Engineer: The target is shikimate kinase from a Saprospiraceae bacterium, with this sequence: MSIFLVGMPGSGKTTTGLAISKELHLPFIDTDQWIEVKTAMKISQIFESKGEAYFREEEHNFLKTWTGKNWIISTGGGMPCFNQNLELMKNNGKIIYLRRPLSVIIESLNNDAMSKRPLLLGKNSESLETLCLQLLLEREPFYLKSDLIIEPDVAFNEIAGLIRRKIY

The starting minibinder is: QKEIKVYLQYDKEYKTLLQIIFEGDKQISVKSFFVESKDEKIEAINEVLDVVKKLIKETKKKKNKKKLKKMKKELEKLLKQ

Co-folded model of the target and the binder:
């Protein structure tokens, strides 16, 4: 049974996933990395040359073809929201939503390279806030269907222990 | 033989080694290790190195073999660190 980390871009899924991986002694993978290796393209290149629908299909293909057991899997922000992927995740493991205040997400994205997140390219901080709110309103109904929600008041060093108690 | 695509990441901060190998759309290897100690690092690197060595022997296409040999050299370099 694997652990799927879901949440907004900028919620720290990869960093949190690596910390959980270390604490639980479980292997870790980022689905965006898997897609980039498989396609030999960066995510931004996929959006530019193949389009969003192609990228969403590759996210779906990860879930359809993945055979790994007991992995910590960091997912893209949109991945739970398309192609009935949420149901596939539930069939292959447990879903954990890393819930973050919008201000934390925006701060994280302002510090990040914009080229990693094609849907956010070219946004100033005011446009970024509006876009993030829109994405959250659209996506959070999917994230809230998770098996466990990690609220912002849970200390970072307590997340792996909480997962161990609630999921295992 | 389709294109072989390879990825190797050693992360010193998180103490992780990740290998991903595809042949076309087919996943050939996905291995991830937590490598806190020097012995764990050596063991993990040797395990992923064995995968690469086996694939080099089985690979006929020059372009594919070059990619695998590059990964092999990178792994051998990590062993010396």
């Amino acid at each position: 049974m694997s652990i799927f980390l879901v949440g907004m871009p900028g919620s720290g899924k990869t960093t949190t996933g690596l910390a959980i991986s270390k604490e639980l002694h479980l292997p870790f993978i980022d689905t965006d990395q898997w897609i980039e290796v498989k396609t030999a393209m960066k995510i931004s290149q996929i959006f530019e040359s193949k389009g969003e629908a192609y990228f969403r299909e590759e996210e779906h293909n990860f879930l359809k073809t993945w055979t790994g057991k007991n992995w910590i899997i960091s997912t893209g922000g949109g991945m739970p929201c398309f192609n009935q992927n949420l149901e596939l995740m539930k069939n292959n493991g447990k879903i954990i939503y890393l819930r973050r205040p919008l201000s934390v997400i925006i701060e994280s994205l302002n510090n990040d390279a914009m080229s990693k997140r094609p849907l956010l390219l070219g946004k100033n901080s005011e446009s970024l806030e509006t876009l993030c709110l829109q994405l959250l309103l659209e996506r959070e109904p999917f994230y809230l269907k998770s098996d466990l929600i990690i609220e912002p008041d849970v200390a970072f060093n307590e997340i792996a222990g909480l997962i161990r108690r609630k999921i295992y | 033989q389709k294109e072989i695509k390879v990825y190797l990441q050693y992360d010193k901060e998180y103490k992780t080694l990740l290998q991903i190998i595809f042949e076309g759309d087919k996943q050939i290897s996905v291995k991830s290790f937590f490598v806190e100690s020097k012995d764990e690092k050596i063991e993990a690197i040797n395990e992923v190195l064995d995968v690469v060595k086996k694939l080099i022997k089985e690979t006929k296409k020059k372009k594919n073999k070059k990619k695998l040999k590059k990964m092999k050299k990178e792994l051998e370099k990590l062993l010396k660190q």

Analyst: The structures and binding effects discussed here are all computed predictions, not measurements.

Engineer: The first design changes binder tyrosine 14 to phenylalanine and leucine 18 to histidine. What happens?

Analyst: It ranks higher and becomes the working design. Loop residue 14 still rests against target Leu18, which may prefer a ring without a hydroxyl. In the second strand, His18 grazes target Phe28, as the leucine did, and now target Leu18 too. Elsewhere, binder Tyr7 loses its hydrogen bond to target Gln33, while binder Ile20 and Phe34 gain packing. This design alone cannot separate the two mutations.

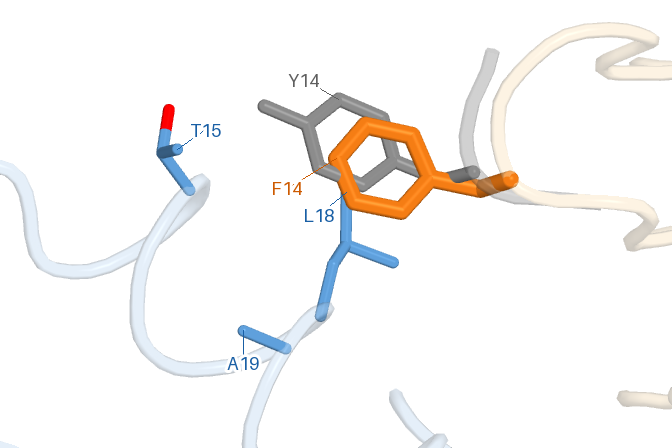
Tyrosine 14 to phenylalanine, with the old side chain gray, the new one orange, and target Thr15, Leu18 and Ala19 blue. The close-ups each come from a single predicted structure, whose polar contacts are dashed; some don't hold up in repeat predictions, and the text doesn't count them.

Engineer: What about phenylalanine 34 to valine, in the third strand?

Analyst: The predicted effect is positive, so Val34 joins the working design. The ring lay against target Ser21, Lys22, His25 and Leu26, whereas valine keeps only Lys22 and His25. Binder Ser32 gains packing on target Phe28 and binder Glu40 a hydrogen bond to target His25, though binder Glu36 loses its salt bridge to target Lys22. A small, strand-favoring side chain may let this strand settle better.

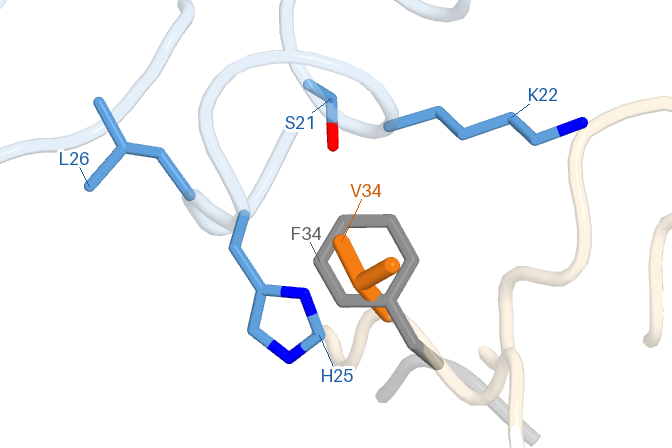
Phenylalanine 34 to valine, beside target Ser21, Lys22, His25 and Leu26.

Engineer: And glutamine 27 to glutamate, in the same strand?

Analyst: It ranks about the same, and Gln27 stays. Both side chains hydrogen-bond to target Trp34, probably because each offers an oxygen to the indole NH. The added charge brings no evident benefit.

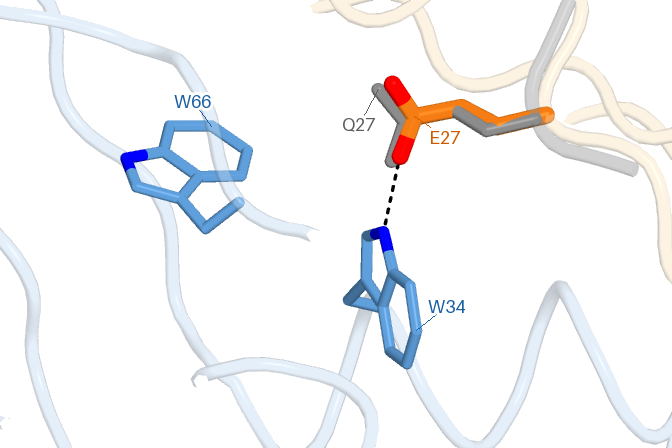
Glutamine 27 to glutamate, near target Trp34 and Trp66.

Engineer: How does aspartate 25 to glutamine fare?

Analyst: The predicted effect is neutral, so Asp25 remains. Either residue lies against target Lys38 from this loop, which suggests that the contact does not depend on a negative charge.

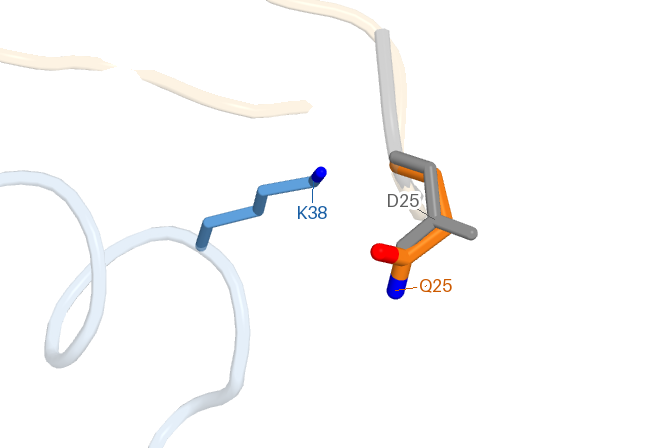
Aspartate 25 to glutamine, next to target Lys38.

Engineer: Suppose we pair tyrosine 7 to glutamine with glutamine 27 to asparagine.

Analyst: That ranks far lower and is dropped. In the working design, Tyr7 on the first strand covers target Gln33 and Val37, and Gln27 bonds to target Trp34. The variant has no reliable placement, so its contacts are unknown. Losing the ring, shortening the amide's reach, or both could be responsible.

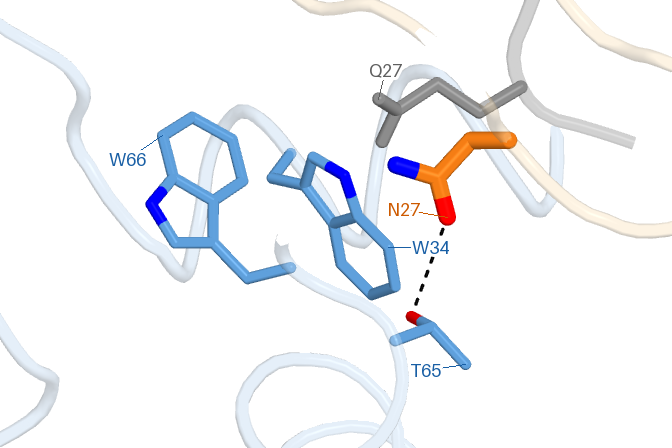
Glutamine 27 to asparagine, with target Trp34, Thr65 and Trp66.

Engineer: What about aspartate 11 to isoleucine with glutamine 27 to tryptophan?

Analyst: This pair is predicted to weaken binding greatly and is not kept. Asp11, in the first strand, only brushed target Leu18. Tryptophan at 27 is bulky and lacks glutamine's oxygen for bonding to target Trp34. That is a plausible cause, but the modelled complex is uncertain and neither mutation is isolated.

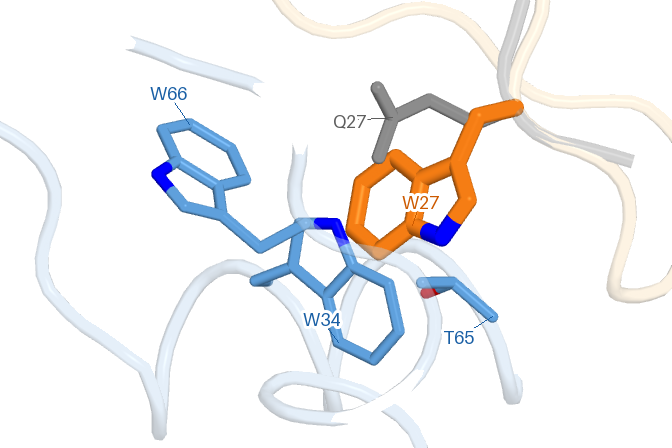
Glutamine 27 to tryptophan, overlaid on the working design's pose near target Trp34, Thr65 and Trp66.

Engineer: What does glutamate 36 to isoleucine do?

Analyst: The ranking hardly moves, and Glu36 stays. This loop glutamate leans on target Lys22, while isoleucine only skims Lys22 and His25. Loosening that contact seems to cost little.

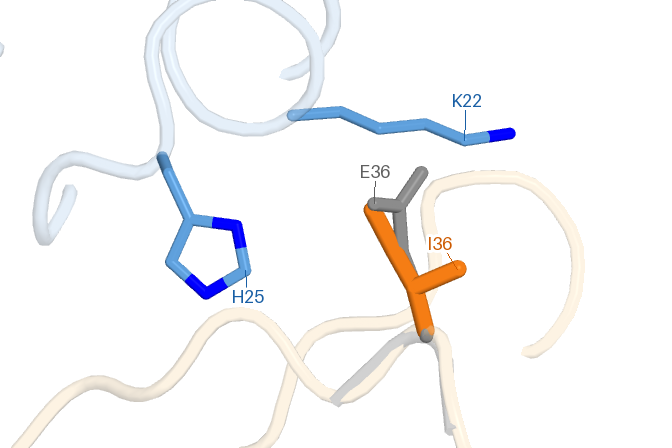
Glutamate 36 to isoleucine, beside target Lys22 and His25.

Engineer: Next is tyrosine 7 to lysine with glutamate 40 to leucine.

Analyst: The predicted effect is strongly negative, so neither carries forward. Lysine replaces the ring over target Gln33 and Val37 with a flexible, charged chain. Leucine, in the binder's first helix, cannot reproduce Glu40's hydrogen bond to target His25. Either might matter, and there is no trustworthy arrangement from which to read new contacts.

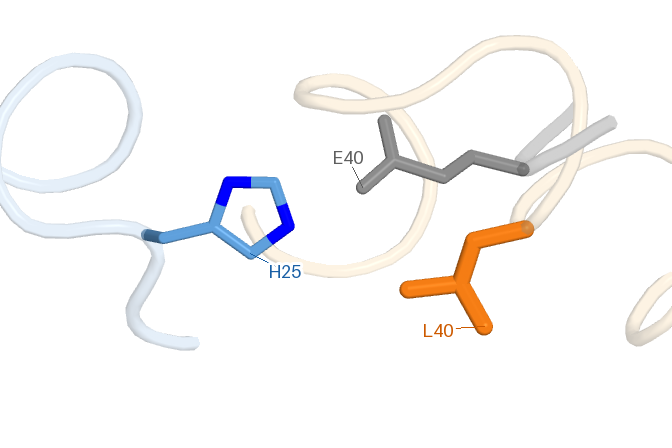
Glutamate 40 to leucine, superimposed on the working design's pose by target His25.

Engineer: And tyrosine 7 to arginine with phenylalanine 22 to alanine?

Analyst: It ranks much lower and is set aside. Phe22, in the second strand, nestles against target Trp34, Val37 and Lys38, and binder Tyr7 also meets Val37. Removing both rings probably strips much of the nonpolar cover from that target helix, although the variant cannot be placed with confidence.

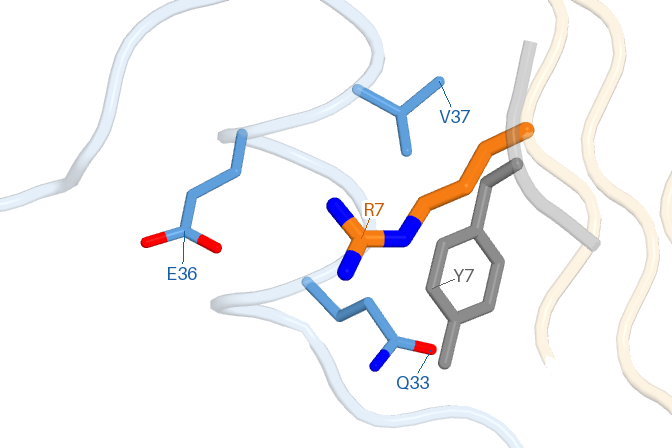
Tyrosine 7 to arginine, near target Gln33, Glu36 and Val37.

Engineer: How about phenylalanine 22 to glutamate with glutamate 36 to aspartate?

Analyst: Binding is predicted to weaken sharply, so the working design stands. No dependable binding geometry emerges. Since position 36 tolerated isoleucine and a looser contact with target Lys22, I suspect the charge replacing the ring against target Trp34 and Val37, but aspartate could contribute too.

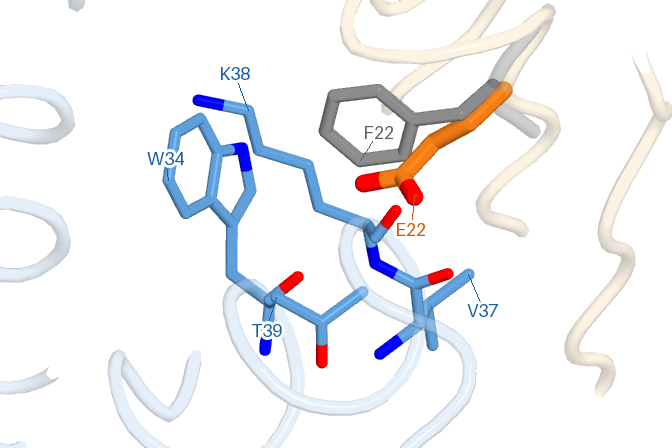
Phenylalanine 22 to glutamate, laid onto the working design's pose beside target Trp34, Val37 and Lys38.

Engineer: What happens with lysine 5 to arginine, in the first strand?

Analyst: It ranks level with the working design, which keeps Lys5. Both residues contact target Val37, Lys38 and Ala40 and hydrogen-bond to the backbone of Lys38. Either long, positive side chain appears able to do the job.

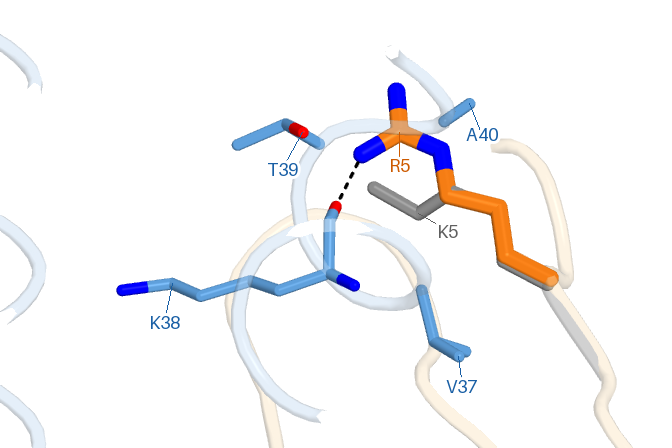
Lysine 5 to arginine, with target Val37, Lys38, Thr39 and Ala40.

Engineer: Now take valine 6 to tyrosine with valine 34 to phenylalanine.

Analyst: That ranks lower, and both valines stay. First-strand residue 6 only grazes target Val37 either way. The restored Phe34 adds target Ser21 to its contacts, but binder Lys5, His18 and Ile20 lose packing on target Val37, Phe28 and Gln33, respectively. This fits the earlier preference for valine at 34, though Tyr6 may share the blame.

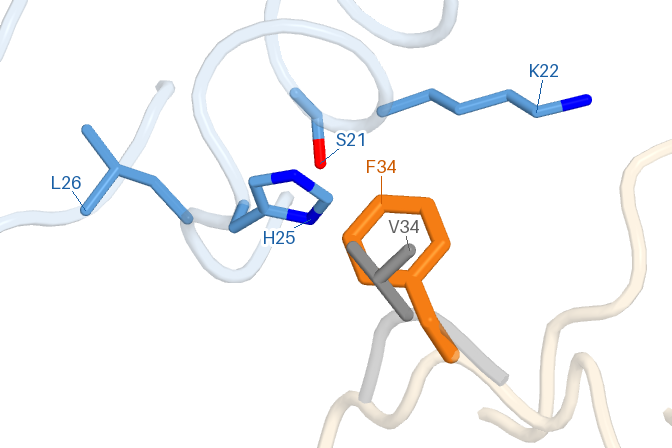
Valine 34 to phenylalanine, near target Ser21, Lys22, His25 and Leu26.

Engineer: What about glutamate 40 to glutamine?

Analyst: Predicted binding is essentially unchanged, and Glu40 is retained. Its hydrogen bond to target His25 gives way to a faint contact, so that bond seems dispensable. It is therefore unlikely to explain the gain from Val34 by itself.

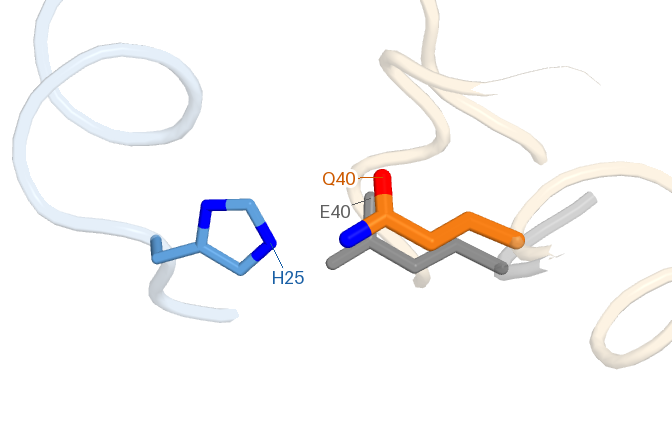
Glutamate 40 to glutamine, next to target His25.

Engineer: And histidine 18 to leucine, restoring the binder's starting residue?

Analyst: The predicted effect is neutral, so His18 stays. Leucine touches target Phe28 more lightly. Binder Tyr7 regains its hydrogen bond to target Gln33, while binder Ile20 and Ser32 lose packing on target Gln33 and Phe28, respectively. These shifts may cancel. The result hints that Phe14 supplied the first design's gain, although position 34 has changed since then.

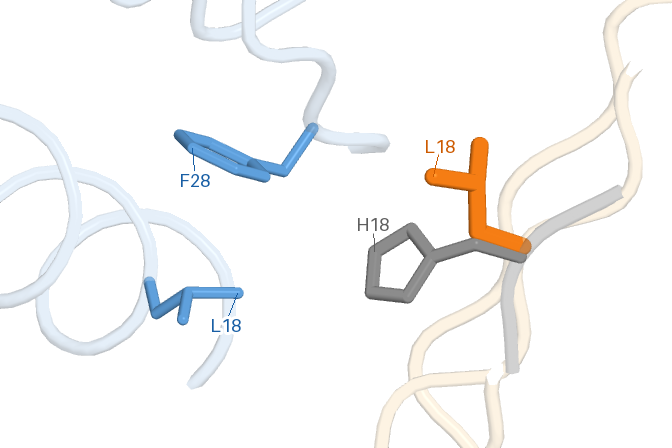
Histidine 18 to leucine, beside target Leu18 and Phe28.

Engineer: How does tyrosine 7 to isoleucine fare with valine 30 to leucine?

Analyst: The design ranks far lower and is discarded. Val30, in the third strand, fits against target Trp66 and Trp71, where a longer side chain might crowd. Isoleucine may also cover target Gln33 and Val37 less well than a flat ring. With the placement unresolved, both are guesses, but staying hydrophobic at these positions is evidently not enough.

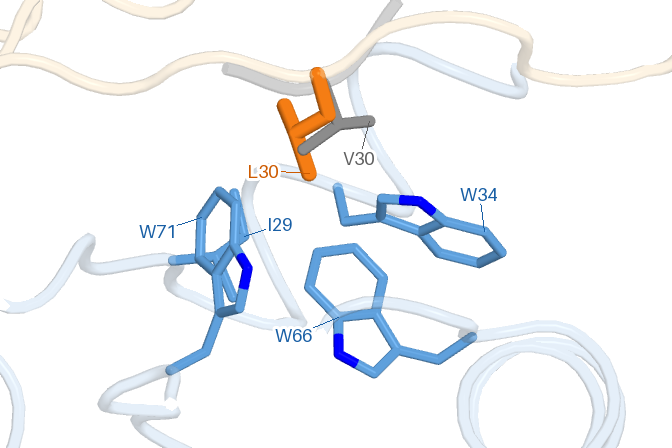
Valine 30 to leucine, among target Ile29, Trp34, Trp66 and Trp71.

Engineer: What does tyrosine 7 to tryptophan do alone?

Analyst: It ranks about equally, and Tyr7 remains. Tryptophan lies on target Gln33 and Val37 just as tyrosine does. Every design with a nonaromatic residue here fell far behind, suggesting that a ring matters, though each also carried another mutation.

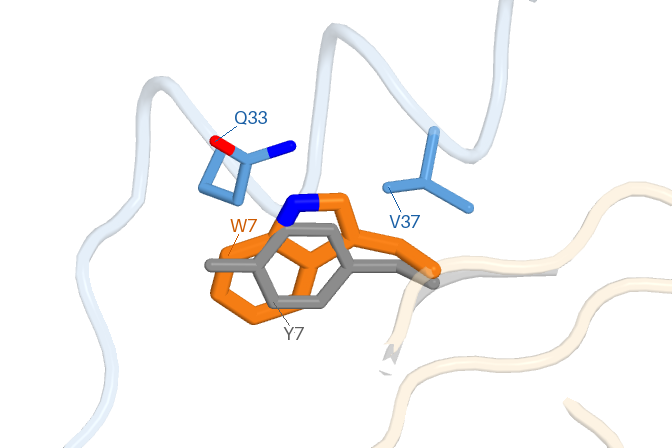
Tyrosine 7 to tryptophan, against target Gln33 and Val37.

Engineer: And glutamine 27 to lysine?

Analyst: This is predicted to weaken binding severely, so Gln27 stays. The variant has no credible placement, and here a single mutation is responsible. Unlike glutamine and glutamate, lysine's charged side chain cannot accept a hydrogen bond from target Trp34, and its charge may also be poorly accommodated there.

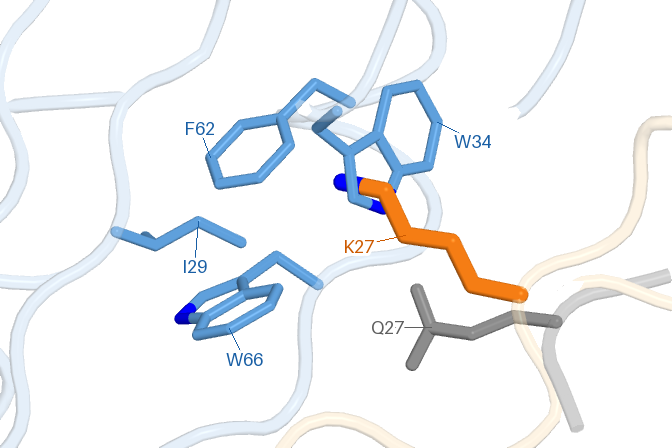
Glutamine 27 to lysine, overlaid on the working design's pose among target Ile29, Trp34, Phe62 and Trp66.

Engineer: Which design is best overall?

Analyst: The one carrying tyrosine 14 to phenylalanine, leucine 18 to histidine and phenylalanine 34 to valine. It ranks far higher than the start, and its interface is confidently predicted. Its sequence is: QKEIKVYLQYDKEFKTLHQIIFEGDKQISVKSFVVESKDEKIEAINEVLDVVKKLIKETKKKKNKKKLKKMKKELEKLLKQ

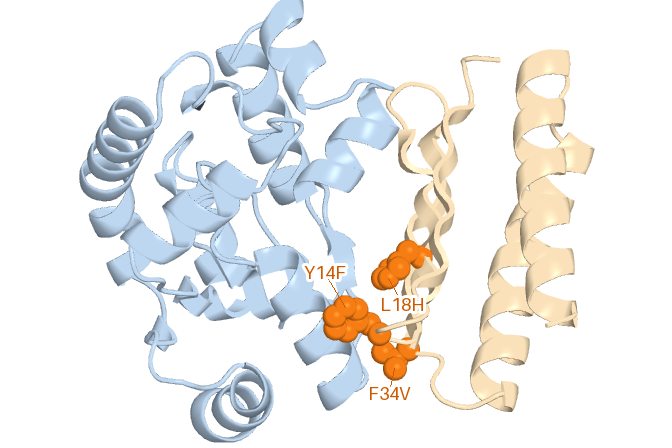
The final complex, with the target pale blue, the binder pale orange, and the side chains that differ from the start as orange spheres.

Engineer: What does this target want from a binder?

Analyst: The predictions favor aromatic rings at binder positions 7 and 22, alongside Ile20, against the target helix spanning Gln33 to Lys38. Tyrosine or tryptophan serves at 7, though the case for both rings rests on paired mutations. Position 27 appears to need a hydrogen-bond acceptor that reaches target Trp34, either glutamine or glutamate. Lysine or arginine suits position 5.

They also favor compact valine over phenylalanine at binder position 34, and probably phenylalanine at 14 against target Leu18. Binder Val30 meets target Trp66 and Trp71, and binder Ser32 bonds to the backbone of target Phe28, although neither is tested alone. Binder positions 18, 25, 36 and 40 each tolerate the single substitution tried.

The clearest thing to avoid is lysine at 27. The paired mutations also caution against asparagine or tryptophan there, losing the rings at 7 and 22, and enlarging Val30.